The target was an Asp23/Gls24 family envelope stress response protein from an unclassified Spiroplasma.

Target sequence: MKLIDVDKIAHIIKQVVSITPGVVAFAYSRENKENEDAIALEKDITPAIDVKKIEPNHYGVKIHIISSIHTNIFEVLQEVQHRVKYELEKQMEFDSNFKIDICIDDLISE

Starting nanobody (VHH), numbered sequentially along the chain: QVQLVESGGGLVQAGGSLRLSCAASGSTFSNYAMGWYRQAPGKQRELVAAIISSGKVNYADSVKGRFTLSRDNAKNTVYLQMNSLKPEDTAVYYCNVQWFDPYWGQGTQVTVSS

All structures and binding outcomes here came from computed predictions of the interface, not from measurement.

## Mutant 1: G35V/K56I/N96M

The G35V/K56I/N96M mutant was predicted to bind far more weakly than the starting design. In CDR2, the binder's K56 had formed salt bridges with target D37 and D106, hydrogen-bonded to the backbone of target L107 and packed against that residue. Binder G35 in CDR1 and N96 in CDR3 had only grazed target F74.

The mutant could not be placed reliably on the target. Isoleucine cannot pair with acidic side chains, and the other swaps added bulk beside F74, so any of them may have contributed. The starting design remained the running best.

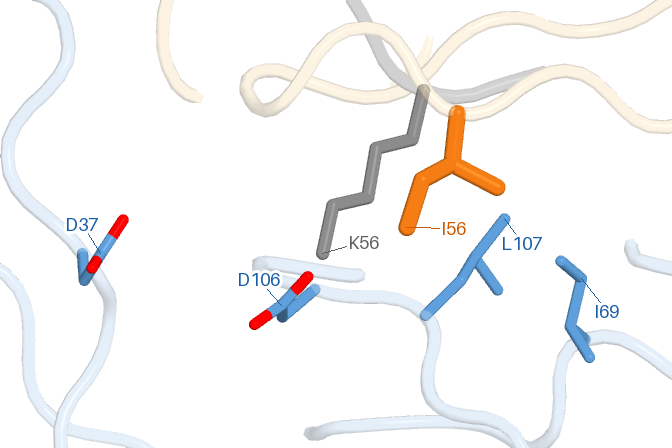
K56I near target D37, I69, D106 and L107, with the old side chain in gray, the new one in orange and target residues in blue. These views use one predicted model apiece and draw its polar contacts as dashes; the text goes by what most predictions agree on, which may be fewer bonds.

## Mutant 2: S30G/Y32R

S30G/Y32R, both in CDR1, was predicted to be advantageous. The binder's Y32 had hydrogen-bonded to target D101 and rested against D101 and C103 on a target strand. Arginine gave up that packing and formed a salt bridge with D101, while binder position 30 made no consistent contact as either serine or glycine.

Pairing opposite charges was a plausible source of the gain, although an effect of glycine on the loop's shape could not be excluded. Both swaps were carried into the running best.

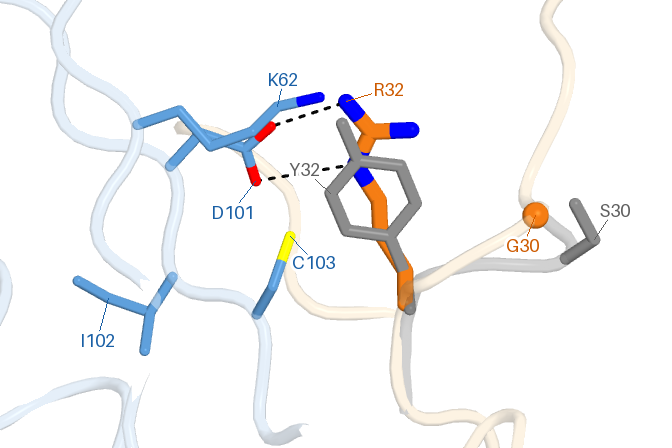
Y32R and S30G, shown with target K62, D101, I102 and C103.

## Mutant 3: A33M/G35A/V57I

Predicted binding was much weaker for A33M/G35A/V57I than for the running best. In CDR1, binder A33 had lightly touched I73, F74 and L77 on the target helix. Methionine packed against I73, and alanine at 35 lost the glycine's faint contact with F74. In CDR2, isoleucine at 57 brushed target N35 where valine had brushed I69 and L107.

Binder S53 gained a hydrogen bond to the backbone of target I104, but packing was lost between binder L47, A50 and K56 and target N72, I73 and L107, respectively. This suggested that the larger side chains had shifted the binder out of a close fit. None was kept.

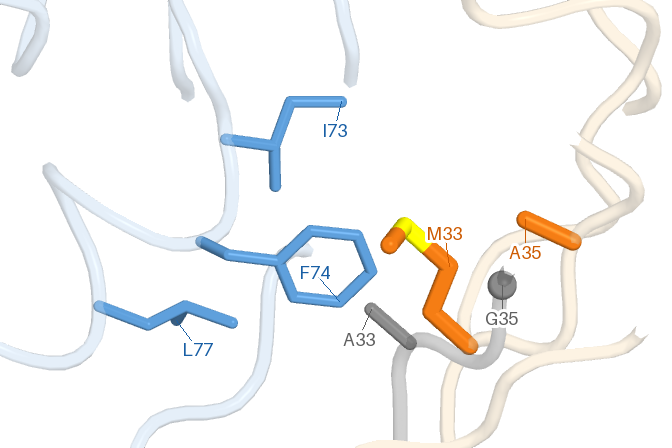
A33M and G35A beside target I73, F74 and L77.

## Mutant 4: N58Q

With N58Q alone, the binder was predicted to bind more tightly. In the running best, this CDR2 asparagine had hydrogen-bonded to the backbone of target I69, T71 and I73, where a loop leads into the helix, and had packed against I73. Glutamine retained the hydrogen bonds without the packing.

The contacts therefore did not explain the gain, though the longer side chain may have presented its amide at a better angle. N58Q joined the running best.

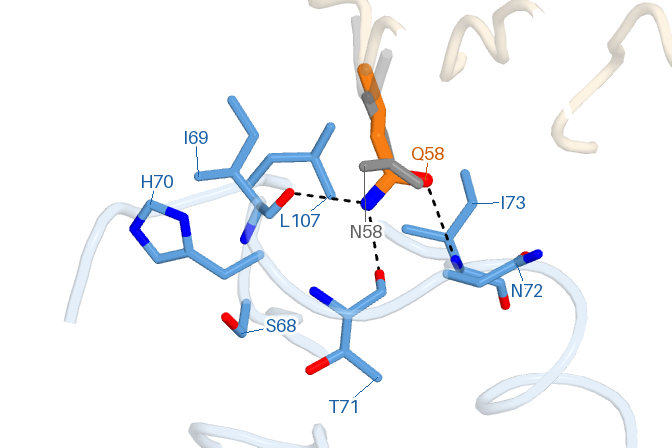
N58Q next to the target stretch from S68 to I73, with L107 also drawn.

## Mutant 5: G35P/F100W

The pair G35P/F100W was predicted to be severely damaging. The binder's F100, in CDR3, had lain against the target strand at K99, I100 and D101, while G35 had been at the margin of target F74.

No dependable bound structure emerged. Tryptophan may have been too large for the phenylalanine's site, or proline, which restricts the backbone and lacks an amide hydrogen, may have distorted the end of CDR1. Both swaps were dropped.

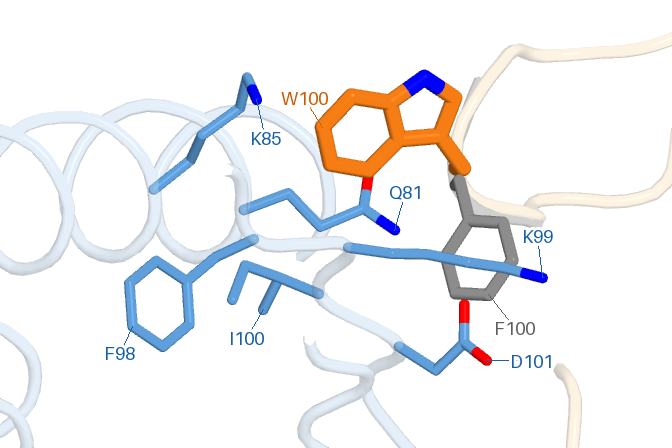
F100W among target Q81, K85, F98, K99, I100 and D101.

## Mutant 6: A33K/S54Y/K56R

A33K/S54Y/K56R was predicted to bind far more weakly than the running best. There, binder A33 had packed against target F74, binder S54 had skimmed target D105, and binder K56 had held a salt bridge with target D106.

The mutant's position on the target was uncertain. Arginine preserved the charge at 56, but lysine at 33 put a long, charged chain where a methyl group had met an aromatic ring, and tyrosine added bulk to CDR2. The lysine was a reasonable suspect, though its effect was not isolated. The running best was unchanged.

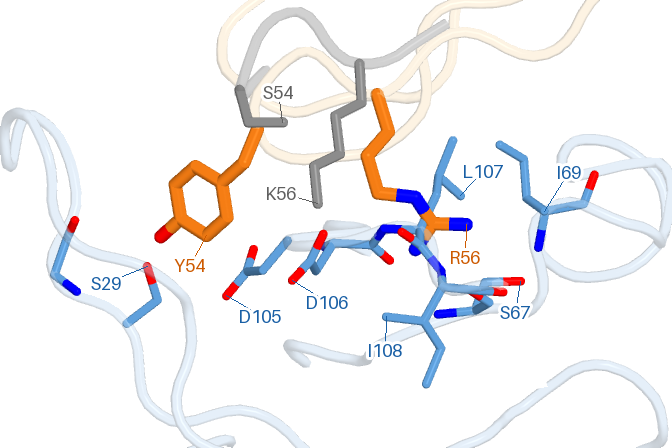
S54Y and K56R laid onto the earlier design's pose, with target residues including D105, D106 and L107.

## Mutant 7: I52D

On its own, I52D was predicted to be highly damaging. The binder's I52, in CDR2, had packed against target I104, D106 and L107, and with aspartate there the complex could not be modelled with confidence.

The likely reasons were the loss of nonpolar contact with I104 and L107 and the arrival of a negative charge close to target D105 and D106. Isoleucine stayed.

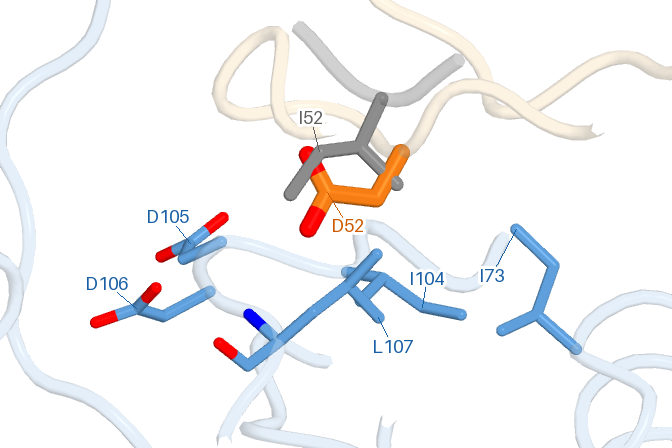
I52D laid onto the earlier design's pose, near target I73, I104, D105, D106 and L107.

## Mutant 8: A33G/S53G/S54N

For A33G/S53G/S54N, the prediction was much weaker binding. Glycine at binder position 33 lost the alanine's packing against target F74. Glycine at 53 made only glancing contacts, as serine had. Asparagine at 54, in place of a serine that had just reached target D105, hydrogen-bonded to the backbone of target N35, E36 and D105 and to D106.

Binder R71 also gained a salt bridge with target E34, and binder Q58 packed against target I73. However, binder Q98 in CDR3 lost its hydrogen bonds to target Q78 and Q81 and its packing against Q78. The new polar contacts apparently did not make up for a looser hold on the helix, and the mutant was set aside.

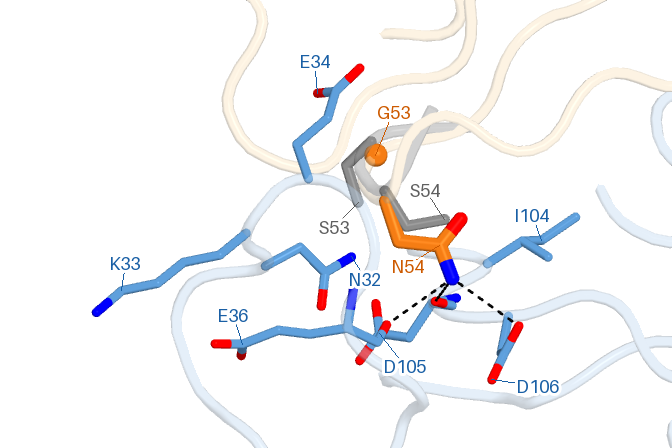
S54N and S53G with target N32, K33, E34, E36, I104, D105 and D106.

## Mutant 9: I52L/S53V

The CDR2 mutant I52L/S53V was predicted to bind far more weakly. Leucine packed against the same target residues as isoleucine: I104, D106 and L107. Valine at 53 grazed target N32 and E34, whereas serine had grazed I104. Binder N31 gained packing with target N32, and binder Q98 lost its packing with target Q78.

These modest changes did not account for so large a drop. The different branching of leucine may have mattered, as may a nonpolar valine near polar residues. Neither swap was retained.

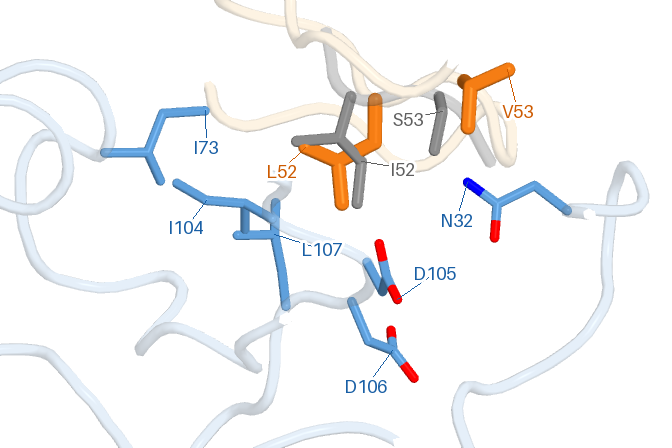
I52L and S53V with target N32, I73, I104, D105, D106 and L107.

## Mutant 10: N31S/Q58L/N96F

Together, N31S/Q58L/N96F were predicted to be very damaging. Binder N31 had packed against target C103, Q58 had hydrogen-bonded to the backbone of target I69, T71 and I73, and N96 had sat at the edge of target F74.

The mutant had no trustworthy binding pose. Leucine's side chain cannot form the glutamine's hydrogen bonds, which offered one explanation, but the shorter residue at 31 or the bulky ring at 96 could also have hurt. The running best stood.

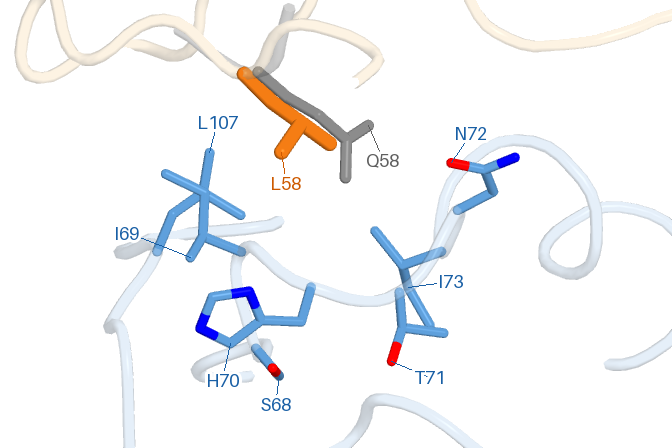
Q58L beside target S68 to I73 and L107.

## Mutant 11: A33R/I52G/F100Y

A33R/I52G/F100Y was also predicted to bind much more weakly. All of these binder positions had supplied packing: A33 against target F74, I52 against target I104, D106 and L107, and F100 against target K99 to D101.

No reliable complex was obtained. Arginine brought size and charge to a small nonpolar site, glycine removed a side chain entirely, and tyrosine added a hydroxyl to the ring. Their separate costs were unknown, and all were discarded.

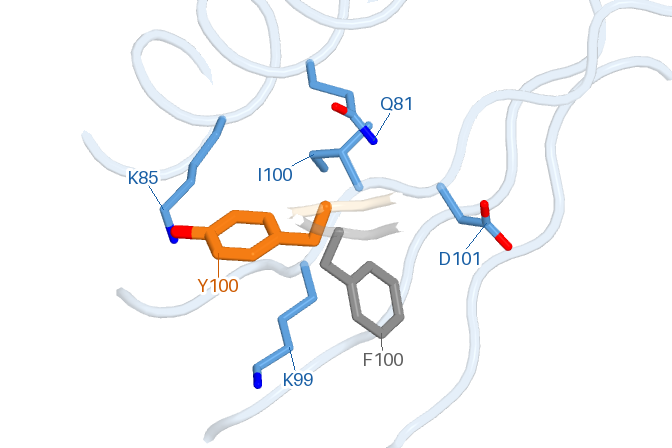
F100Y laid onto the earlier design's pose, with target Q81, K85, K99, I100 and D101.

## Mutant 12: S53D

S53D was predicted to be tolerated, with binding about level with the running best. The CDR2 serine had made only light contact with target I104, and aspartate lightly touched target N32 and I104.

Position 53 seemed to lie at the rim of the interface, where a charge could stay exposed to water, unlike at neighbouring position 52. With no gain, serine was kept.

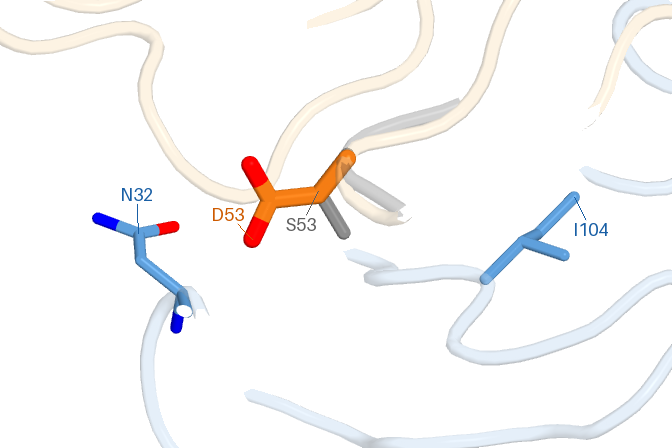
S53D near target N32 and I104.

## Mutant 13: Q58F/Q98T

A large loss of binding was predicted for Q58F/Q98T. Binder Q58 had bonded to the target backbone at I69, T71 and I73. Binder Q98 had stretched along the target helix, packing against F74, L77, Q78 and Q81 and hydrogen-bonding to the last two.

The mutant found no well-defined position on the target. Phenylalanine has no amide for the backbone bonds, and threonine was probably too short to span the helix surface. Both glutamines stayed.

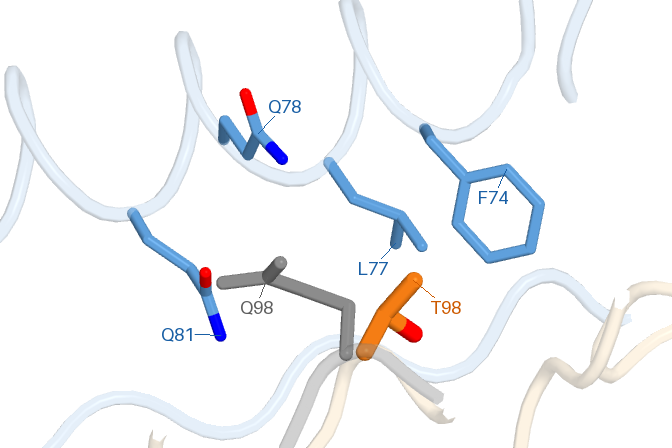
Q98T laid onto the earlier design's pose, facing target F74, L77, Q78 and Q81.

## Mutant 14: Q58Y

The single swap Q58Y was predicted to be strongly damaging. It removed the binder amide that had bonded to the backbone of target I69, T71 and I73, and the resulting complex could not be modelled reliably.

Tyrosine can hydrogen-bond, but its hydroxyl sits at the end of a large, rigid ring. Along with the leucine and phenylalanine mutants, this suggested that the site favored a slender amide. Q58 was retained.

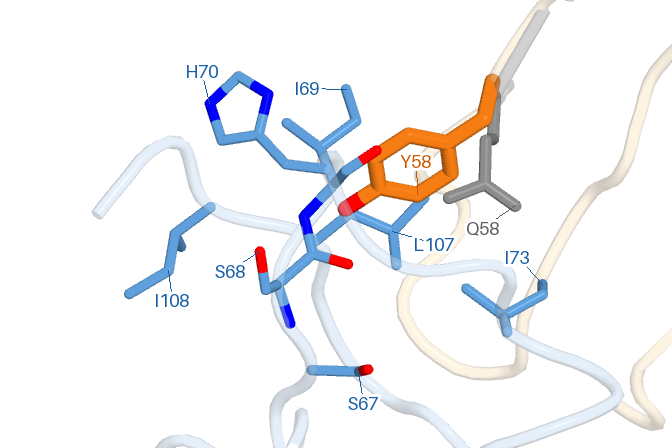
Q58Y laid onto the earlier design's pose, with target residues including I69, H70, I73 and L107.

## Mutant 15: R32Y/D101E/P102I

R32Y/D101E/P102I was predicted to bind more tightly than the running best. Restoring tyrosine at binder position 32 traded the salt bridge with target D101 for hydrogen bonds to target K62 and D101 and packing against target D101 and C103. In CDR3, the binder's own D101 had made no consistent contact, and its replacement glutamate just reached target Q81. Isoleucine at binder position 102 grazed target Q78, as proline had.

Binder N96 now packed against target F74, while binder N31 lost its packing with target C103 and binder Q98 lost its hydrogen bond and packing with target Q78. Because the opposite swap at 32 had also been part of a predicted gain, tyrosine could not simply be credited. Removing the proline may have let CDR3 settle differently. This mutant became the running best.

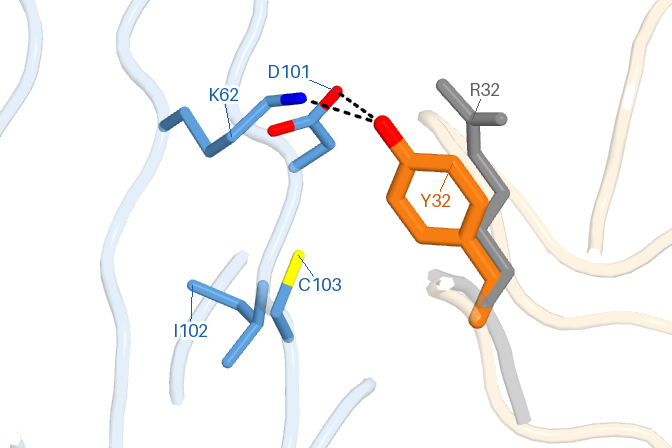
R32Y with target K62, D101, I102 and C103.

## Mutant 16: A33I/I52M/I102L

Against that design, A33I/I52M/I102L was predicted to bind far more weakly. Isoleucine at binder position 33 extended the alanine's packing from target F74 to L77 and I104. Methionine at 52 kept the isoleucine's partners and added target D105. Leucine at binder position 102 packed against target F74, where isoleucine had brushed Q78.

Meanwhile, binder Y32 lost its hydrogen bond to target D101 and its packing against D101 and C103. The added bulk may have pushed CDR1 off that strand, outweighing the wider contact elsewhere. The swaps were not kept.

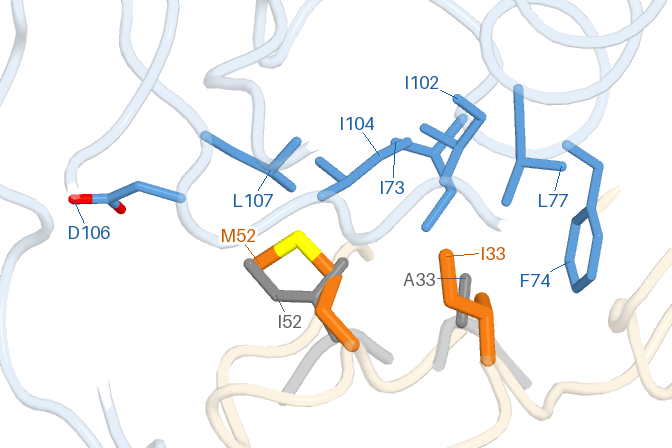
I52M and A33I with target I73, F74, L77, I102, I104, D106 and L107.

## The overall best

Mutant 15 was the overall best and was predicted to bind far more tightly than the starting design, with a confidently modelled interface. It carried S30G/N58Q/D101E/P102I, with position 32 back at its original tyrosine.

Final sequence: QVQLVESGGGLVQAGGSLRLSCAASGSTFGNYAMGWYRQAPGKQRELVAAIISSGKVQYADSVKGRFTLSRDNAKNTVYLQMNSLKPEDTAVYYCNVQWFEIYWGQGTQVTVSS

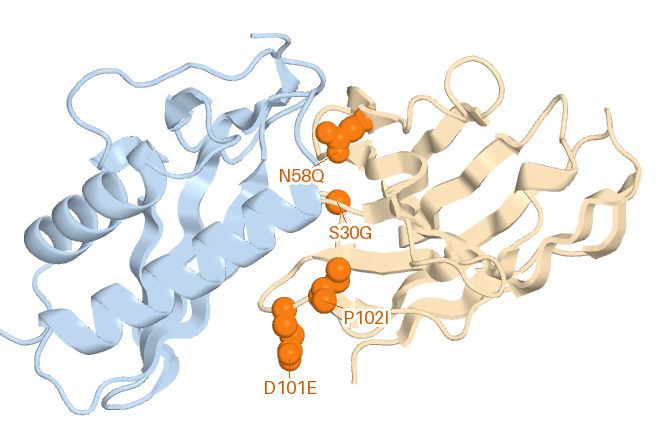
The whole final complex, with the target in pale blue, the binder in pale orange and side chains that differ from the start as orange spheres.

## What the predictions favored

The predictions favored a close fit around target F74, supplied by binder A33, N96 and Q98, A50 in CDR2, and the framework residues Y37 and L47. Small residues appeared to suit binder positions 33 and 35: every mutant that replaced the alanine or the glycine fared much worse, though always alongside other swaps.

The clearest preferences were in CDR2. Binder position 58 favored an amide for the target backbone at I69, T71 and I73, with glutamine ahead of asparagine and tyrosine far behind. Position 52 favored isoleucine against target I104 and L107. Aspartate there was damaging by itself, and even leucine and methionine appeared only in mutants predicted to bind more weakly. Lysine at 56 supplied a positive partner for target D106, while position 53 tolerated aspartate.

Across the rest of the site, the favored designs engaged target D101 with tyrosine or arginine at binder position 32, laid F100 against the strand from target K99 to D101, and held target Q81 through Q98 and the CDR3 backbone. The predictions argued against adding charge or bulk at the closely packed positions, removing the amide at 58, and gaining new contacts at the expense of those on the target's helix and strand.